Interviewer: The target is an XRE family transcriptional regulator, with this sequence: MRIRTVQEWEIELGDSLRTLRLHRNLDQATLAARAGISVRSLRNLESGNGSSLHTLIEVVRTLGRESWLELIAPIPTINPVMMTRHAIPRQRASKPRRKPPSQAT

The starting binder is a nanobody: QVQLQESGGGLVQAGGSLRLSCVASGRTSNLHAQVWFRQAPGKERKFVAAITGGLIAYAESVKGRFTISRDNAKNTVHLQMNSLKPEDTAVYYCHSEDRDDGNQYWGKGTQVTVSS

Numbering runs sequentially along each chain, without an antibody scheme. Where do the two meet?

Designer: Mainly along a target helix bearing Asp15, Arg18, Thr19, Arg21, Leu22 and His23, plus the loop at Asn25 and a helical patch around Arg43 and Ser47. The nanobody brings all three CDR loops and framework residue Phe47. All structures and binding effects here are computed and await experimental confirmation.

Interviewer: Each variant is compared with the reference, the best design so far. What does Thr52→Arg in CDR2 do?

Designer: It is predicted to bind far more weakly. Thr52 rests against target Asp15 and hydrogen-bonds to Thr19, whereas with arginine no reliable complex emerges. The long side chain probably lacks room against the helix.

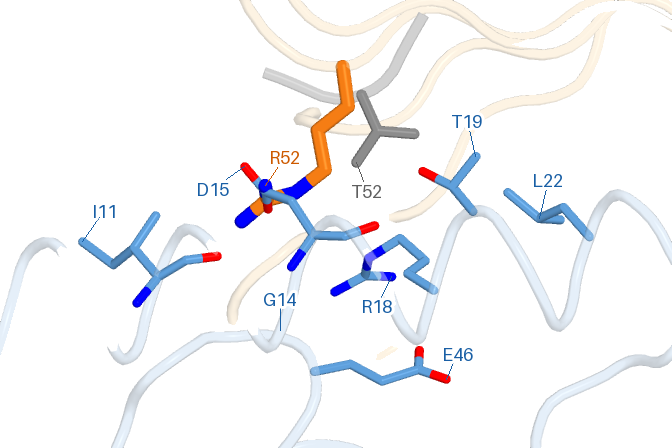
Thr52→Arg overlaid on the reference pose near target Asp15, Arg18 and Thr19, with the old side chain gray, the new one orange and target residues blue. Only one of the repeated predictions is pictured each time, with dashes for its possible hydrogen bonds; the text follows the consensus of the predictions, so the two can differ.

Interviewer: And Ala33→Val in CDR1 with Gly102→Ala in CDR3?

Designer: The pair underperforms in silico. Ala33 grazes target Arg18 and Leu22, and Gly102 grazes Gln28 and Arg43. Enlarging both leaves the binding mode uncertain, perhaps through crowding, though either edit could be responsible.

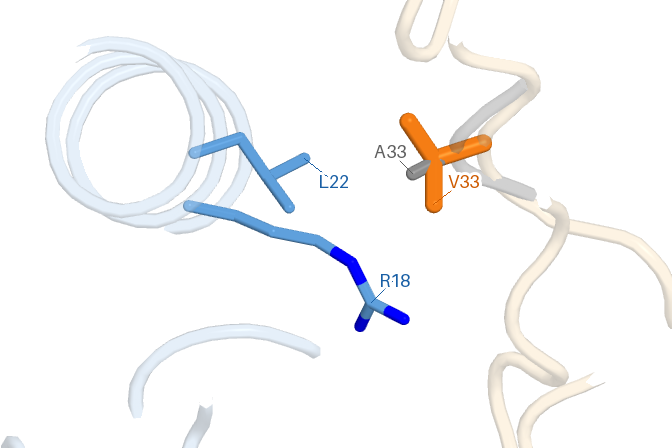
Ala33→Val beside target Arg18 and Leu22.

Interviewer: What about Asp101→Ser in CDR3?

Designer: It is predicted to be harmless, with no gain either. Both side chains only brush target Arg43, so the negative charge seems to contribute little. The starting design remains the reference.

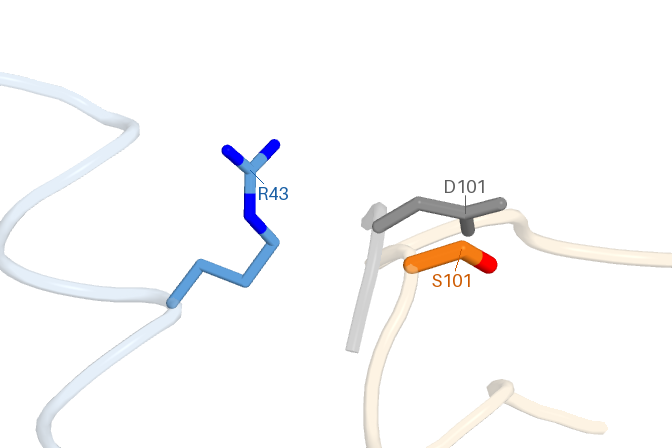
Asp101→Ser near target Arg43.

Interviewer: How does Glu97→Leu, in the same loop, fare?

Designer: Predicted affinity is much lower. Glu97 forms salt bridges with target Arg18 and Arg21, despite the like charge of Glu46 nearby. Leucine cannot pair with those arginines, which likely explains why the model finds no convincing placement.

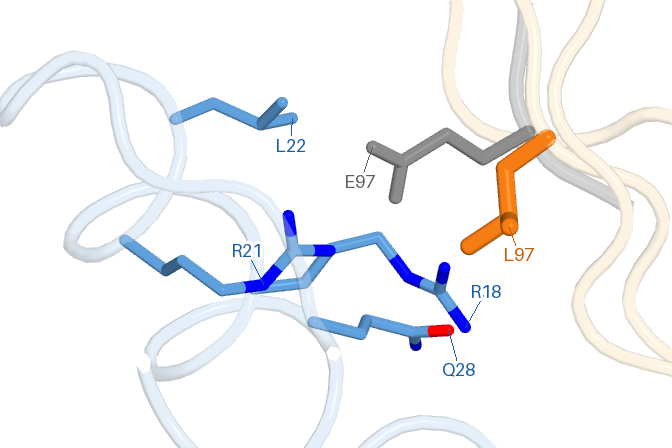
Glu97→Leu overlaid on the reference pose, with target Arg18, Arg21 and Leu22.

Interviewer: And Arg99→Glu, also in CDR3?

Designer: That is predicted to be harmful. Arg99 lies against target Ser47 and hydrogen-bonds to its backbone, while the glutamate variant has no dependable pose. Glutamate cannot donate that bond, and the acidic target residues Asp15 and Glu46 may repel it.

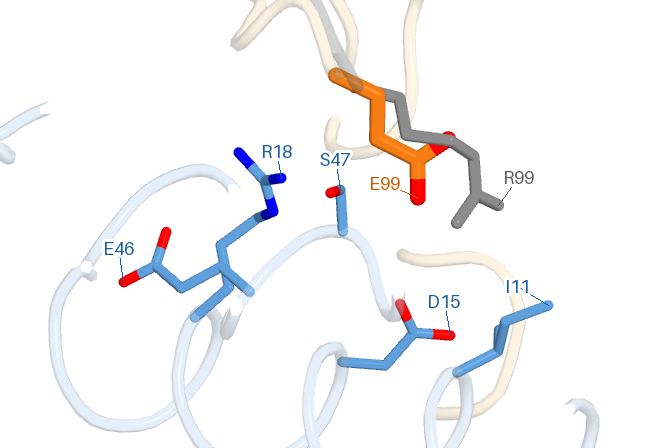
Arg99→Glu overlaid on the reference pose, with target Asp15, Glu46 and Ser47.

Interviewer: What happens with Thr52→Val and Asp100→Phe together?

Designer: This variant outperforms in silico and becomes the reference. Valine keeps threonine's branched shape, giving up the hydrogen bond to target Thr19 but packing against Asp15, Arg18 and Thr19. Even charged residues have carbon stretches that a nonpolar group can cover. In CDR3, position 100 swaps a faint contact with target Arg43 for one with Ser47. Neither edit can be credited alone.

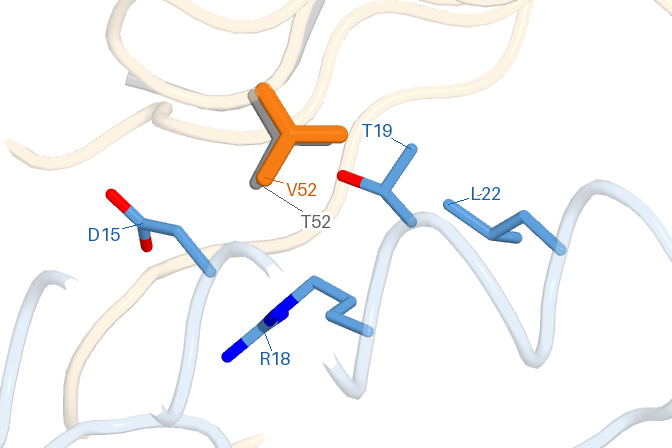
Thr52→Val among target Asp15, Arg18, Thr19 and Leu22.

Interviewer: From there, what does Val52→Leu do?

Designer: It is predicted to bind more weakly. Leucine touches the same target residues, but binder Glu97 loses its salt bridge to Arg21 and binder Leu55 leaves Ser16. New contacts appear with target Asn25 and Asn49, suggesting that the larger side chain nudges the whole nanobody.

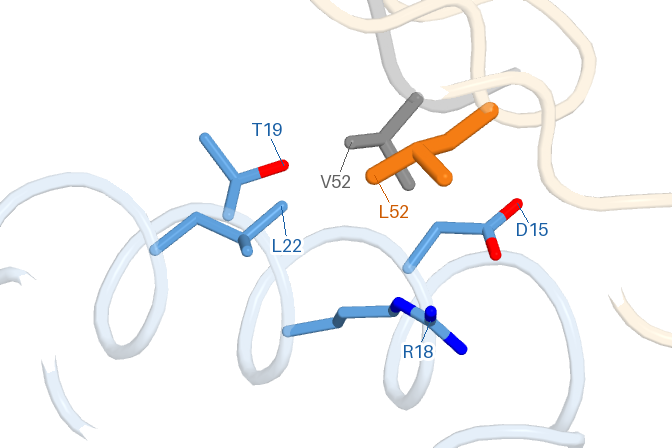
Val52→Leu among target Asp15, Arg18, Thr19 and Leu22.

Interviewer: And Leu55→Pro, further along CDR2?

Designer: Predicted affinity is lower. Leucine covers target Asp15 and Ser16, whereas proline covers Asp15 and Thr19. The backbone hydrogen bond to target Asn25 also passes from binder Phe47 to Arg45. Proline's rigid ring may reshape the loop and shift the fit.

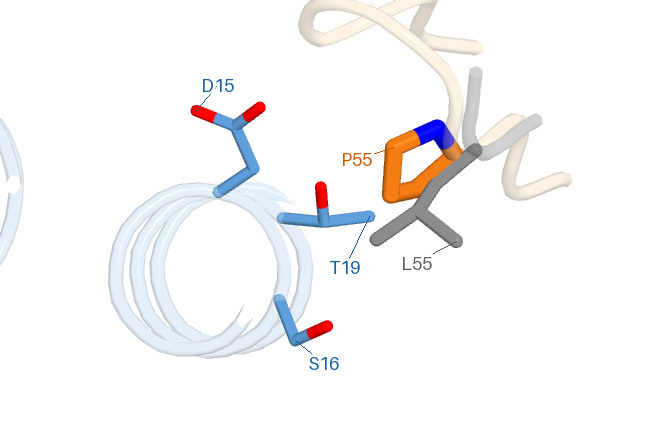
Leu55→Pro beside target Asp15, Ser16 and Thr19.

Interviewer: What about Glu97→Arg?

Designer: It underperforms badly in silico, with no credible docking. A positive charge replaces the partner of target Arg18 and Arg21. Taken with the leucine result, this suggests that pairing with those arginines outweighs any repulsion from target Glu46.

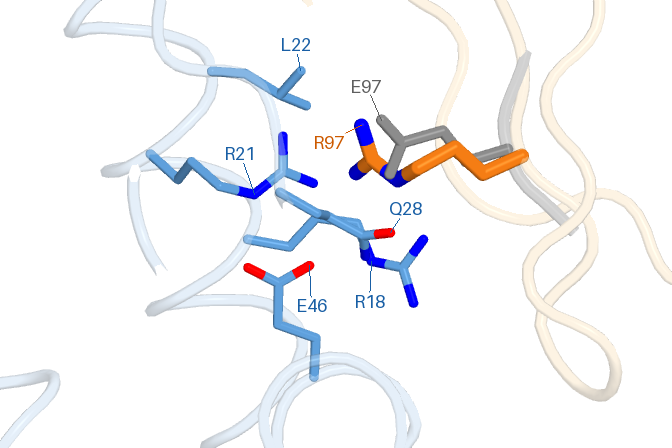
Glu97→Arg overlaid on the reference pose, with target Arg18, Arg21 and Glu46.

Interviewer: How does Phe100→Met compare?

Designer: The edit is predicted to be harmful. Phenylalanine only skims target Ser47, and methionine has no consistent contact. Elsewhere, some contacts form, but binder Val52 loses Thr19, Tyr58 loses its backbone hydrogen bond to His23, and Glu97 loses Arg21. The ring may help position CDR3, since its own contact explains little.

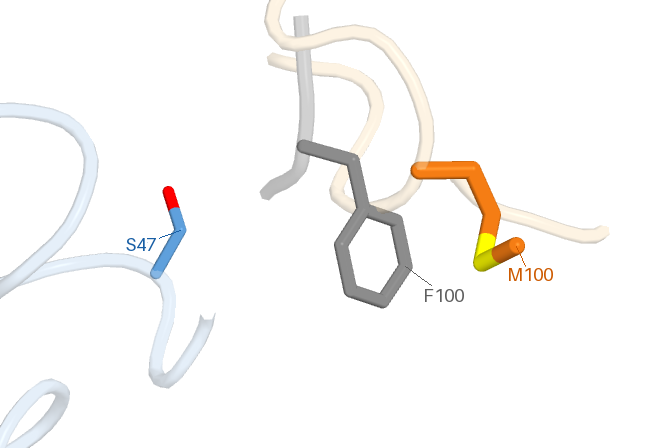
Phe100→Met near target Ser47.

Interviewer: And Arg99→Lys?

Designer: It is predicted to bind more tightly, and is carried forward. In the reference, Arg99 packs against target Ile11 and Ser47 and forms a salt bridge with Asp15. Lysine keeps Ser47, drops the others and makes a backbone hydrogen bond with Arg18, against which binder His32 now packs too. A slimmer cation may let the loops settle around that arginine.

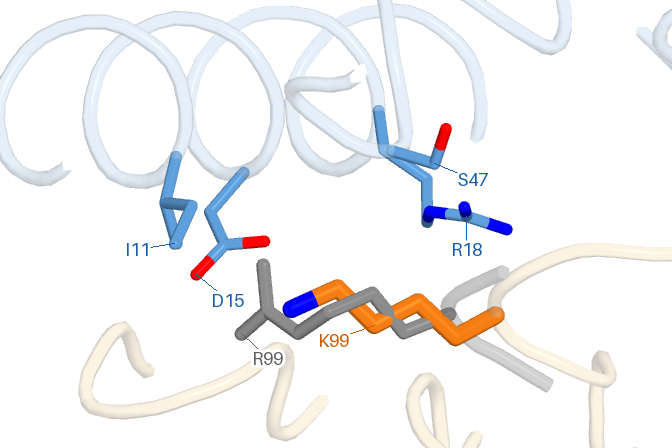
Arg99→Lys with target Ile11, Asp15, Arg18 and Ser47.

Interviewer: What does Val52→Ser do to that design?

Designer: Predicted affinity falls sharply, and the pose becomes unreliable. Serine is probably too small to reproduce valine's packing on target Asp15, Arg18 and Thr19. Threonine also has a hydroxyl and docks well, so the missing branch looks more important than polarity.

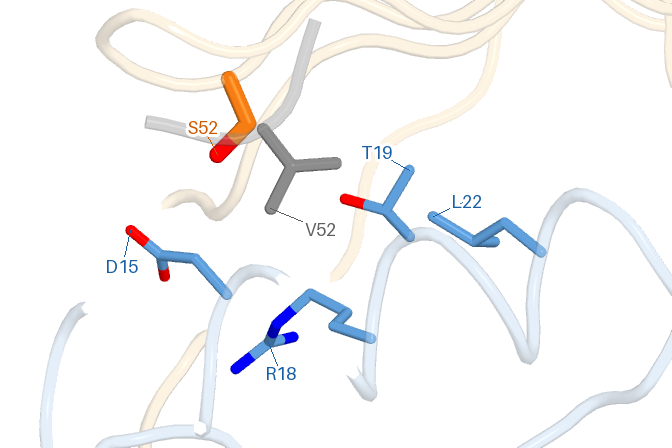
Val52→Ser overlaid on the reference pose, with target Asp15, Arg18 and Thr19.

Interviewer: And Asp101→Ser on this newer background?

Designer: Predicted affinity is essentially unchanged, and the edit is not kept. Either residue just skirts target Arg43. Binder Asp98 picks up a backbone hydrogen bond to Arg18, without evident benefit.

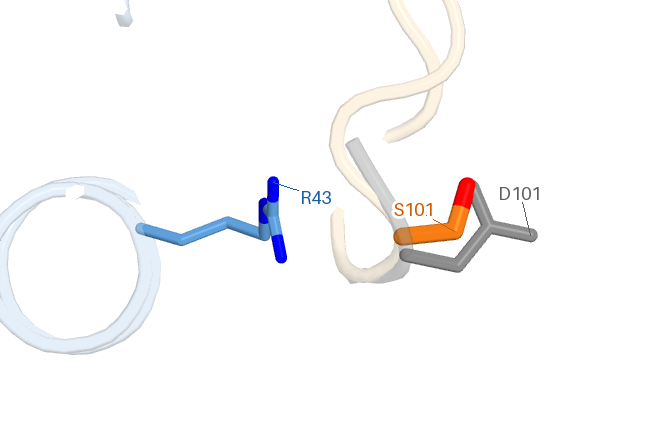
Asp101→Ser beside target Arg43.

Interviewer: What about Gly53→Lys in CDR2?

Designer: It is predicted to be very harmful. Gly53 makes only glancing contact with target Asp15, and although lysine might seem a natural partner, no trustworthy complex results. The loop may need glycine's small size or unusual backbone freedom.

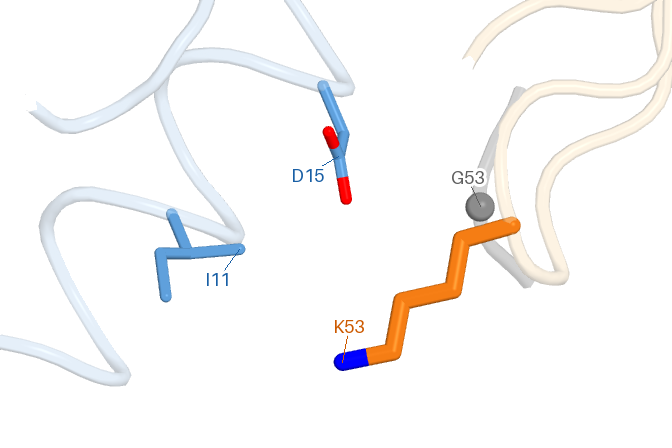
Gly53→Lys near target Ile11 and Asp15.

Interviewer: How do Val52→Asn and Leu55→Tyr fare together?

Designer: They underperform by a wide margin in silico, leaving the docking unresolved. Val52 and Leu55 together cover the target helix from Asp15 to Thr19. A polar amide and a bulky ring may both suit that surface poorly, but their effects cannot be separated.

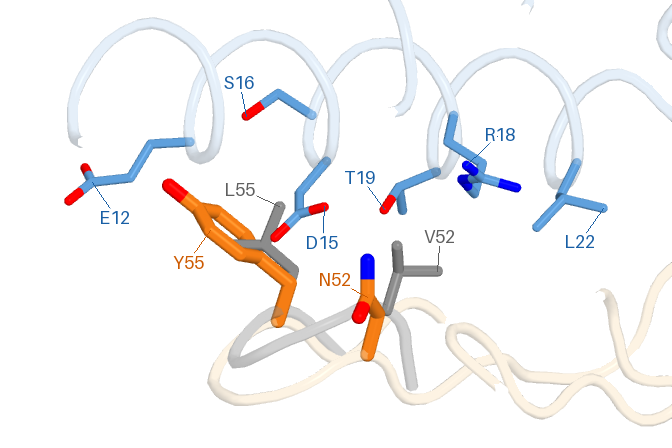
Val52→Asn and Leu55→Tyr overlaid on the reference pose, with target Asp15, Ser16, Arg18 and Thr19.

Interviewer: And Tyr58→Ser in CDR2 with Gly102→Met?

Designer: This variant is predicted to bind more weakly. Methionine packs against target Arg18 and Arg43, where glycine hardly touched anything. However, position 58 loses its backbone hydrogen bond to target His23, and binder His32 comes away from Arg18. Those losses may outweigh the added packing, though neither edit is isolated.

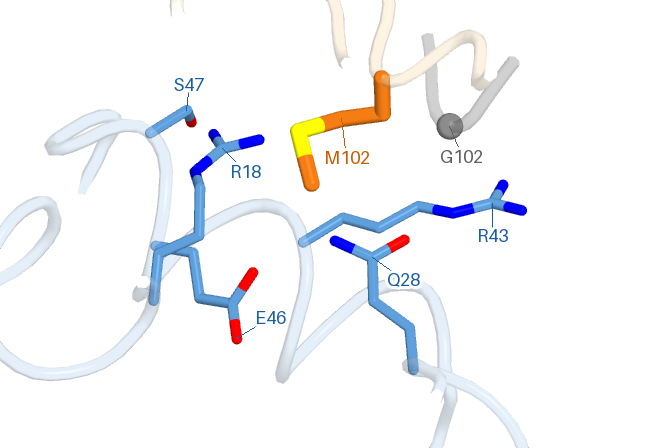
Gly102→Met with target Arg18, Gln28 and Arg43.

Interviewer: What of His32→Lys in CDR1 with Lys99→Trp?

Designer: Predicted affinity is far lower, with no well-defined complex. His32 hydrogen-bonds to target Asp15 and leans on Arg18, while Lys99 engages Arg18 and Ser47. The new lysine could be repelled by Arg18, or tryptophan could be too bulky and miss the positive charge.

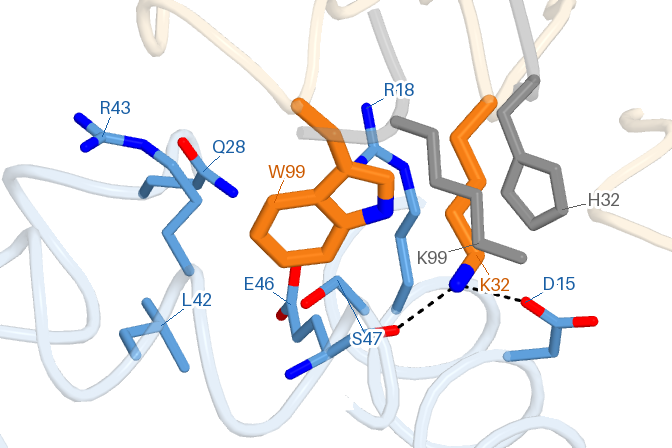
His32→Lys and Lys99→Trp with target Asp15, Arg18 and Ser47.

Interviewer: And Asp98→Glu in CDR3?

Designer: It is predicted to be helpful and becomes the reference. Aspartate has only a marginal contact with target Arg18, whereas the glutamate variant has a backbone hydrogen bond there. That does not fully explain the gain, because the same bond appeared with Asp101→Ser to no advantage.

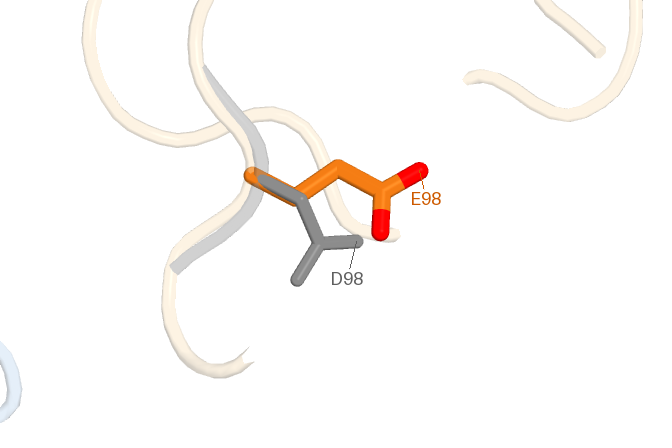
Asp98→Glu, with no target residue close enough to be drawn.

Interviewer: What about Leu55→Ile with Phe100→Leu?

Designer: The pair performs about the same in silico, so the reference stands. Isoleucine keeps target Asp15 and Ser16 and adds Thr19. Phe100 by now packs against target Ser47, which leucine only brushes. A gain may offset a loss, or both edits may be neutral.

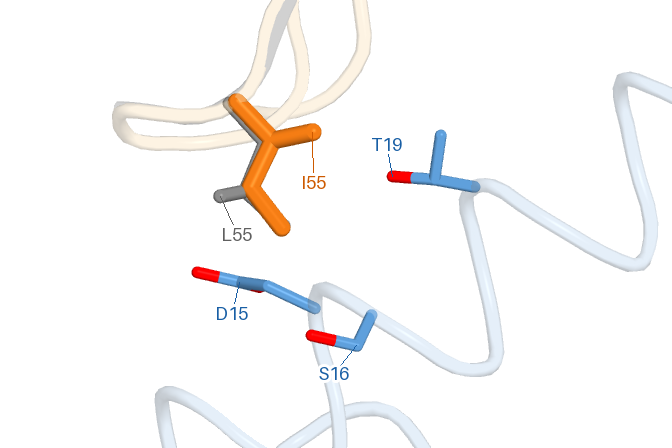
Leu55→Ile beside target Asp15, Ser16 and Thr19.

Interviewer: Which design is best overall?

Designer: The one carrying Thr52→Val, Asp98→Glu, Arg99→Lys and Asp100→Phe. It far outperforms the start in silico, with a confidently modelled interface in which Lys99 also forms a salt bridge with target Asp15. Its sequence is: QVQLQESGGGLVQAGGSLRLSCVASGRTSNLHAQVWFRQAPGKERKFVAAIVGGLIAYAESVKGRFTISRDNAKNTVHLQMNSLKPEDTAVYYCHSEEKFDGNQYWGKGTQVTVSS

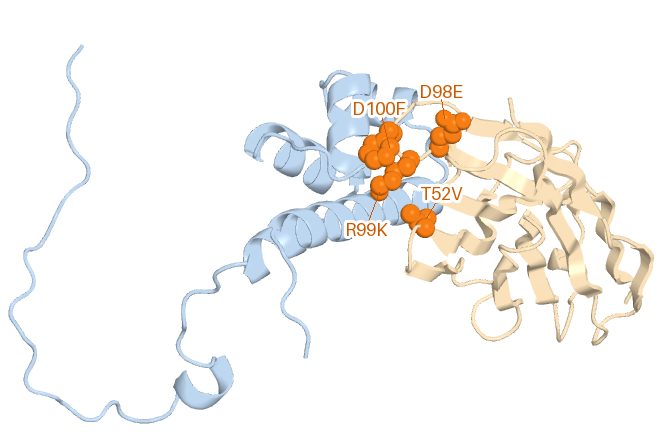
The final complex, with the target pale blue, the binder pale orange and side chains that differ from the start as orange spheres.

Interviewer: So what does this target want from a binder?

Designer: The predictions favor matched charges in CDR3: glutamate at 97 facing target Arg18 and Arg21, and a positive residue at 99 near Asp15 and Ser47, preferably lysine. They also favor glutamate over aspartate at 98 and phenylalanine over methionine at 100, while 101 accepts aspartate or serine.

Against the helix, they favor a compact, branched residue such as valine at binder position 52, glycine at 53 and an aliphatic side chain at 55. The best design also retains His32 against target Asp15, Val35 and Phe47 on Leu22, and backbone hydrogen bonds from Phe47 to Asn25 and Tyr58 to His23. The predictions disfavor removing the negative charge at 97, putting one at 99, making 52 larger or smaller, and placing lysine at 53 or proline at 55.